# Side-chain changes in an antibody Fv against a Clostridiaceae dUTP diphosphatase

This site on a Clostridiaceae dUTP diphosphatase posed a mixed chemical problem: acidic loops lay beside hydrophobic side chains and exposed backbone. A binder had to cover nonpolar surface while compensating the polar groups that it shielded from water.

Target sequence: MKIRIKYFDGAVRLKKIAKGNWIDVYSNKDVFVKEGERAMIPLGFALELPAGWEAHLAPRSSTFKTWGIIQTNSVGVVDDTYIGDEDQWHMPVYCLQSKDEDSSEGKGTWVRKGDKIGQFRIMEVMPSIEFEEVESFGNANRGGFGTTGKN

Starting Fv: VH: QVQLVQSGAEVKKPGASVKVSCKASGYTFTSPYIHWVRQAPGQGLEWMGTISLDYNYTNYAQKFQGRVSMTRDTSTSTVYMELSSLRYEDTAVYYCARPDLSGLFSNVMSGHGGFAYWGQGTLVTVSS VL: QSVLTQPASVSGSPGQSITISCTGTSSDFDDRYRVSWYQQHPGKAPKLMIYEDSKRSSGVSSRFSGSKSGNTASLTISGLQAEDEADYYCFSTLIGSQRVFGGGTKLTVL

Folding the sequences together gives this model.
Amino acid sequence: MKIRIKYFDGAVRLKKIAKGNWIDVYSNKDVFVKEGERAMIPLGFALELPAGWEAHLAPRSSTFKTWGIIQTNSVGVVDDTYIGDEDQWHMPVYCLQSKDEDSSEGKGTWVRKGDKIGQFRIMEVMPSIEFEEVESFGNANRGGFGTTGKN
Amino acid sequence: QVQLVQSGAEVKKPGASVKVSCKASGYTFTSPYIHWVRQAPGQGLEWMGTISLDYNYTNYAQKFQGRVSMTRDTSTSTVYMELSSLRYEDTAVYYCARPDLSGLFSNVMSGHGGFAYWGQGTLVTVSS
Amino acid sequence: QSVLTQPASVSGSPGQSITISCTGTSSDFDDRYRVSWYQQHPGKAPKLMIYEDSKRSSGVSSRFSGSKSGNTASLTISGLQAEDEADYYCFSTLIGSQRVFGGGTKLTVL
């Protein structure tokens, strides 16, 4: 599958390394995130998702340890309407733990241009679903939350 | 508070150029893009183009390509719109406008948030 | 003339509902482009009412609603009031990242 990508000035180019791995994303700007405050970190690219596809943006396992930031929307969803030349991706963050207490900006953390702060994958959108309400499935109960034995 | 403050009214002769400034302040969770929109007396709104405060990017409406130039001063958070080879029909109020990202903060997508913030407008009169 | 077509004027009586249409061509305006709506009183800058087809801007009365189907967007004002008398503009992005306002609709409250 080929997907068209547009980079903003100075952006780190993205690379899909191996099948199944998420794609690392990088800050495109030096941003100071004050402790207890939110920020939008520009990621330096726009992506032309095919119709019927979406993307899921998440932190890396090291994101909090390194910068003390959490992603405020848990998992960021980018749908197939966010495909314009000006539709730069951002990572919305909150600084929970300062990593830079001596900054001229006060307590917080610096996210520097080129910092590998997140990752994403793409997948097909959910199929159309219609719920059929029933009173019973007719299946046996599995049990499990305190009703099954150990081993 | 997000504010957009524009330069004062101008009177120009046909064939001259005009340069209108727009200073942004109170910027926290707003789009880096500032748009220019004009309105001739008794007429509708007309999009002229956009410029980014954050990086080197402009996008001009086809109608104004070749006559409009947008520049920025990042140290003062100010953008400029210059319209050259002025004609009588360029008489209009010129607005700068800016999308709001804060309503979309919970999503990766900044969305198509619409112009939440407008400057006060700058009247440009082209007369001989 | 604008690629986005609005009626030149609409009118209604206080308490009624009115709808303003905004129609683009299918070649320049598809379902993935979002529409916003602006209200403008004489001598004032436009005010954002609706964005992303149907979302109300902060502080906008629930009497205002937006929808979009195919290449037509609609702004509906229920419970019409005298202060709703203004010009209304739709706005969207076209193919090639060009932006356009509709021609505008003058709403008269009788």

All structures and binding effects here were predicted by computation, and none was measured. HC and LC mark the antibody's heavy and light chains, each numbered sequentially. Every trial was made on, and compared with, the best design so far, called the template.

## Trial 1: HC F29Y + HC Y33R

Predicted binding was weaker with HC F29Y + HC Y33R, both in CDR-H1. In the template, HC Phe29 rested against target Arg38 and Ala39, while HC Tyr33 lay against target Glu86 and hydrogen-bonded to its backbone. The variant could not be placed reliably, so neither change could be singled out, and both were dropped.

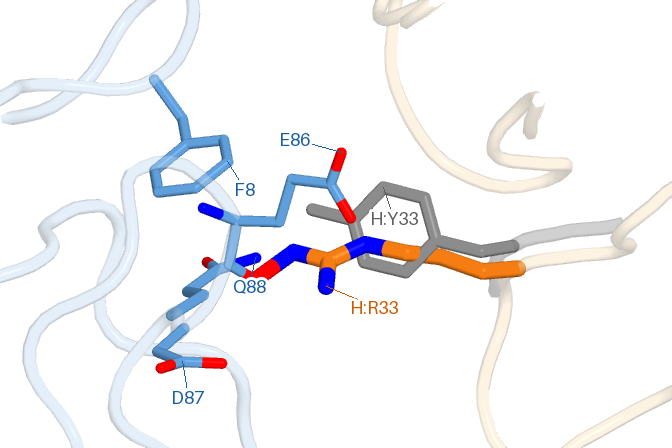
HC Y33R near target Phe8, Glu86, Asp87 and Gln88, with the old side chain gray, the new one orange and target residues blue. In every panel, a dashed line is a polar contact in that particular model; the text counts only contacts that most of the models share.

## Trial 2: HC G111N

HC G111N left predicted binding essentially unchanged and was not kept. The CDR-H3 glycine had only grazed target Tyr82. The variant's placement was uncertain, leaving no evidence that the added amide found a partner.

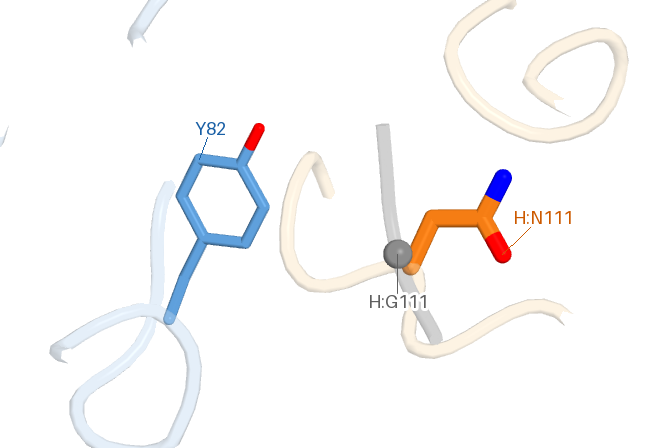
HC G111N beside target Tyr82.

## Trial 3: HC Y57F

HC Y57F was predicted to diminish binding, so the tyrosine stayed. This CDR-H2 residue had pressed against target Glu86 and hydrogen-bonded to it. Phenylalanine lacks the hydroxyl, which made loss of that bond a likely cause, although no dependable structure confirmed it.

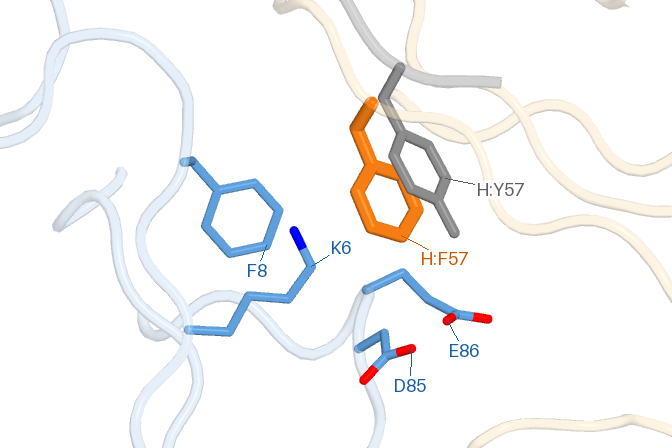
HC Y57F with target Lys6, Phe8, Asp85 and Glu86.

## Trial 4: HC F105L + LC S97R

The modelled interaction got weaker with HC F105L + LC S97R, and the pair was discarded. HC Phe105 in CDR-H3 had nestled among target Arg38, Ala39, Met40, Thr72 and Pro92, whereas LC Ser97 in CDR-L3 merely brushed target Asp85. Leucine may have filled the ring's space poorly, but the new geometry was unclear and the arginine could also have contributed.

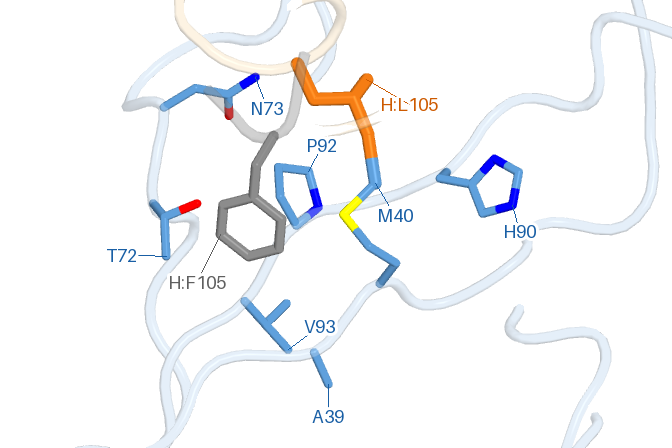
HC F105L among target Ala39, Met40, Thr72 and Pro92.

## Trial 5: HC Y55S + LC R99E

HC Y55S + LC R99E reduced predicted binding, and the template stood. HC Tyr55 in CDR-H2 had leaned on target Phe8, and LC Arg99 in CDR-L3 had formed a salt bridge with target Glu86. Removing the ring or setting one carboxylate opposite another could each have been costly, though the variant gave no trustworthy arrangement to inspect.

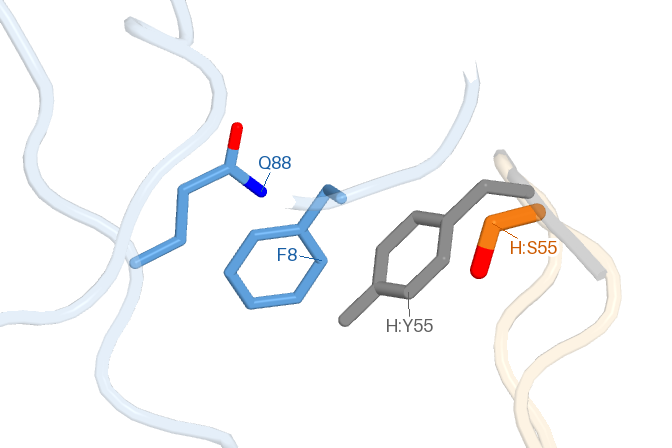
HC Y55S near target Phe8 and Gln88, with the variant overlaid on the earlier design's pose.

## Trial 6: HC F29Y + LC R99K

Predicted binding was stronger with HC F29Y + LC R99K, which became the template. HC Tyr29 kept the ring's contacts with target Arg38 and Ala39, reached Met40 and added a hydrogen bond to the Arg38 backbone. LC Lys99 preserved the salt bridge to target Glu86. Elsewhere, HC Val108 lost its packing against target Leu57, Gly76 and Val78.

The new hydrogen bond was a plausible benefit, but neither change was tested alone. Because HC F29Y also appeared in trial 1, HC Y33R became the likelier cause of that earlier loss.

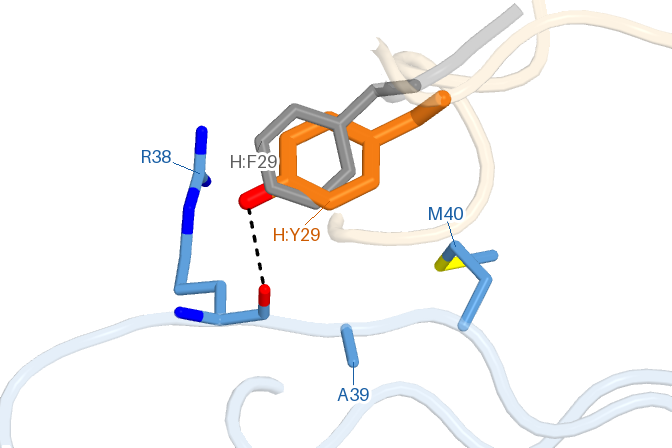
HC F29Y beside target Arg38, Ala39 and Met40.

## Trial 7: HC V108R

HC V108R was predicted to boost binding and was carried forward. By then, this CDR-H3 valine made only glancing contact with target Val77 and Asp79. Arginine lay along Val77 and formed a salt bridge with Asp79, its nonpolar stem and charged tip apparently suiting both neighbors. HC Asn59 also gained a hydrogen bond to target Glu86, and LC Arg32 a contact with target Asp80.

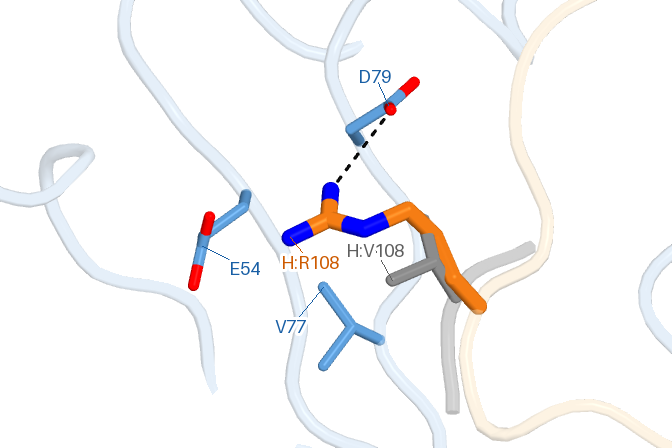
HC V108R with target Glu54, Val77 and Asp79.

## Trial 8: LC K99S

With LC K99S, predicted binding was reduced, so lysine was retained. Serine gave up the salt bridge to target Glu86 and found no lasting contact, and the HC Asn59 bond to that glutamate disappeared too. New packing of LC Arg32 against target Thr81 and Ile83 evidently did not compensate. Together with trials 5 and 6, this suggested that LC position 99 needed a positive charge.

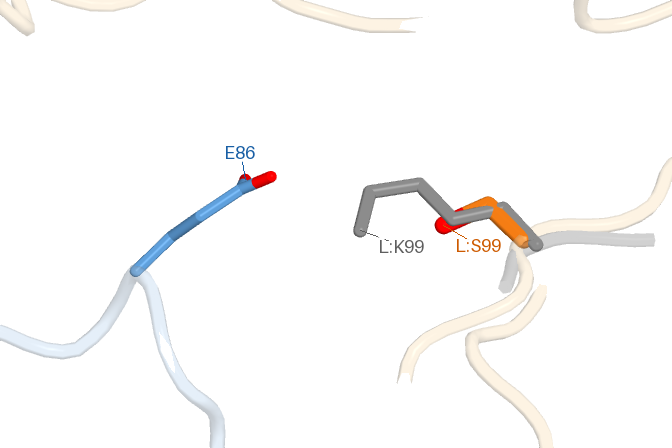
LC K99S beside target Glu86.

## Trial 9: HC D54E

The modelled interaction got stronger with HC D54E, which joined the template. The CDR-H2 aspartate had paired with target Lys29 in the starting design but no longer held a consistent contact. Glutamate restored the salt bridge, probably because its extra methylene gave more reach. Hydrogen bonds also appeared from HC Tyr55 to target Gln88 and from HC Asn107 to the backbone of target Val75.

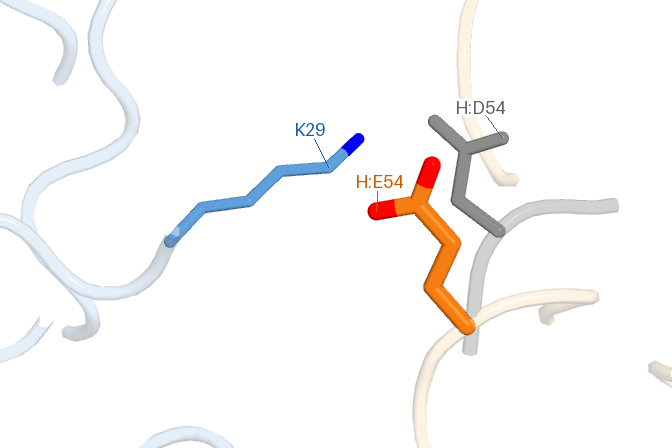
HC D54E beside target Lys29.

## Trial 10: HC F105L + LC R32K

Predicted binding was far weaker with HC F105L + LC R32K, and neither was kept. HC Phe105 had contacted target Arg38, Ala39, Met40 and Pro92, with its backbone bonded to Thr72. LC Arg32 in CDR-L1 had touched target Ala51 and hydrogen-bonded to the Asp80 backbone. No reliable complex emerged for the variant. A second loss involving HC F105L pointed toward a need for the ring, without isolating it.

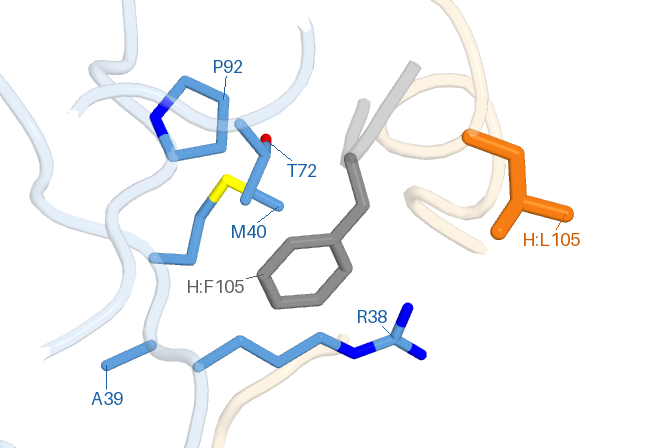
HC F105L among target Arg38, Ala39, Met40, Thr72 and Pro92, with the variant overlaid on the earlier design's pose.

## Trial 11: HC Y55E

Predicted binding was about the same after HC Y55E, and the template kept tyrosine. Glutamate still touched target Phe8, but it lost the hydrogen bond to Gln88 and sat near the like-charged Asp9. Bonds from HC Tyr33 and HC Asn107 to the backbones of target Glu86 and Val75, respectively, also vanished. These contacts did not explain the neutral result.

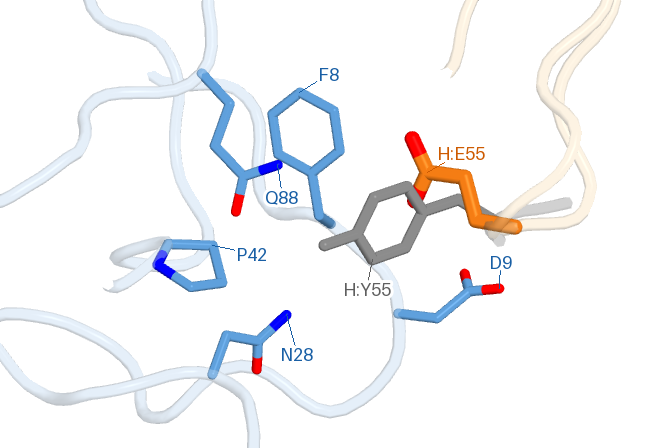
HC Y55E near target Phe8, Asp9 and Gln88.

## Trial 12: HC Y33L + HC N107R

HC Y33L + HC N107R weakened the modelled interaction and was set aside. HC Leu33 still met target Glu86 but could not bond to its backbone. HC Asn107 in CDR-H3 had hydrogen-bonded to target Gln71 and the backbones of Thr72, Ser74 and Val75. Arginine lost that network, keeping the main-chain bond to Val77 and lying against that residue.

Neighbors shifted as well, with HC Arg108 gaining a salt bridge to target Glu54 and HC Phe105 losing its bond to target Thr72. The missing hydrogen bonds probably outweighed the gains, though each change's share was unknown.

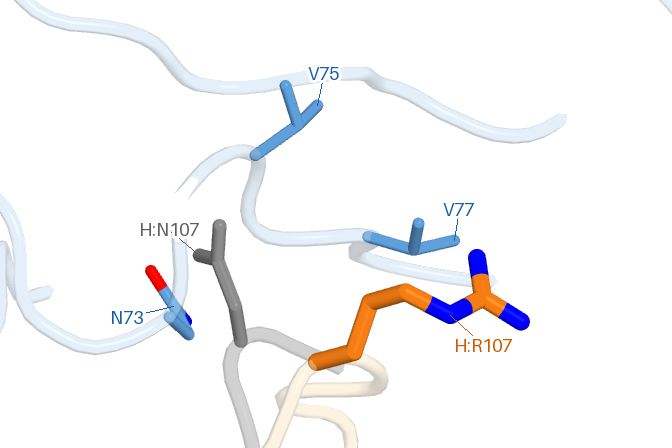
HC N107R near target Asn73, Val75 and Val77, with the old binder overlaid on the new pose.

## Trial 13: HC R108Y

HC R108Y was predicted to diminish binding sharply, so arginine remained. Tyrosine settled against target Leu57, Val78 and His90 and bonded to the His90 backbone, but the salt bridge to Asp79 was gone. HC Asn107 also lost its bonds to target Gln71 and Thr72, and HC Phe105 its bond to Thr72. Both valine and tyrosine fared worse than arginine here, suggesting that charge pairing mattered more than hydrophobic contact.

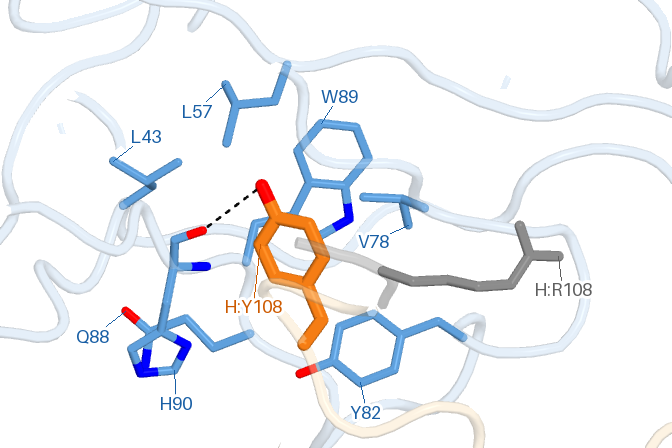
HC R108Y near target Leu57, Val78 and His90, with the old binder overlaid on the new pose.

## Trial 14: HC G113W

Predicted binding was improved by HC G113W, and the change was adopted. The CDR-H3 glycine had made no persistent contact, and tryptophan only skimmed target Tyr82, while HC Glu54 lost its salt bridge to target Lys29. The contacts did not account for the gain. Replacing a flexible glycine might have steadied the loop.

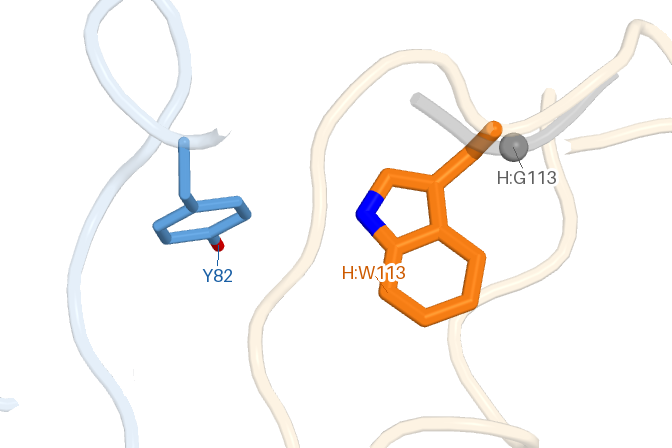
HC G113W beside target Tyr82.

## Trial 15: LC R32S

The modelled interaction got much weaker with LC R32S, which was rejected. In the template, LC Arg32 simply rested on target Ala51, too little to explain so large a loss, and the variant's position was unresolved. Arginine's reach and charge near the acidic loop around target Asp80 may have mattered. Lysine had also been part of a large loss in trial 10, so charge alone might not have sufficed.

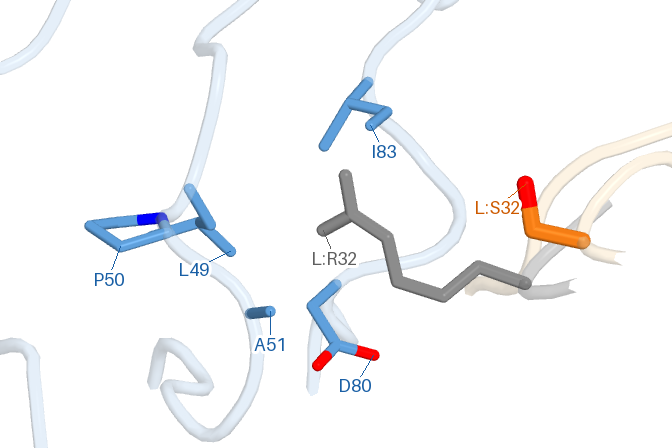
LC R32S near target Leu49, Pro50, Ala51, Asp80 and Ile83.

## HC F29Y + HC D54E + HC V108R + HC G113W + LC R99K

The best design was the template from trial 14, which carried these five changes. Its predicted binding was far stronger than that of the starting Fv, and its interface was modelled with moderate confidence.

Final Fv: VH: QVQLVQSGAEVKKPGASVKVSCKASGYTYTSPYIHWVRQAPGQGLEWMGTISLEYNYTNYAQKFQGRVSMTRDTSTSTVYMELSSLRYEDTAVYYCARPDLSGLFSNRMSGHWGFAYWGQGTLVTVSS VL: QSVLTQPASVSGSPGQSITISCTGTSSDFDDRYRVSWYQQHPGKAPKLMIYEDSKRSSGVSSRFSGSKSGNTASLTISGLQAEDEADYYCFSTLIGSQKVFGGGTKLTVL

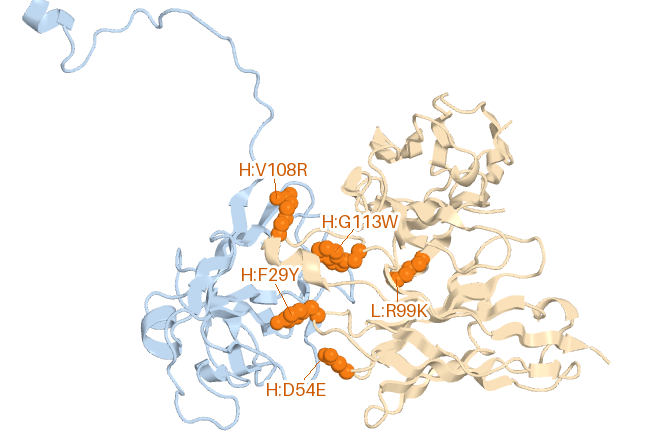
The whole final complex, with the target pale blue, the binder pale orange and side chains that differ from the start as orange spheres.

## What this target wanted from a binder

The predictions favored an interface centered on CDR-H3, with an aromatic ring at HC 105 against target Met40 and Pro92, a compact amide at HC 107 bonding to target backbone, and arginine at HC 108 paired with target Asp79. HC Met109 added main-chain bonds and nonpolar packing, and tryptophan was preferred to glycine at HC 113 for unclear reasons.

Around target Glu86, they favored tyrosines at HC 33 and HC 57 and a positive side chain at LC 99. Elsewhere they favored arginine at LC 32, tyrosine at HC 29 and glutamate at HC 54, although that glutamate's salt bridge did not persist. The evidence for HC 29, 33, 105 and 107 came only from paired changes.

The predictions argued against removing the HC Tyr57 hydroxyl, shrinking LC 32 or LC 99 to serine, and trading the charge of HC Arg108 for hydrophobic packing.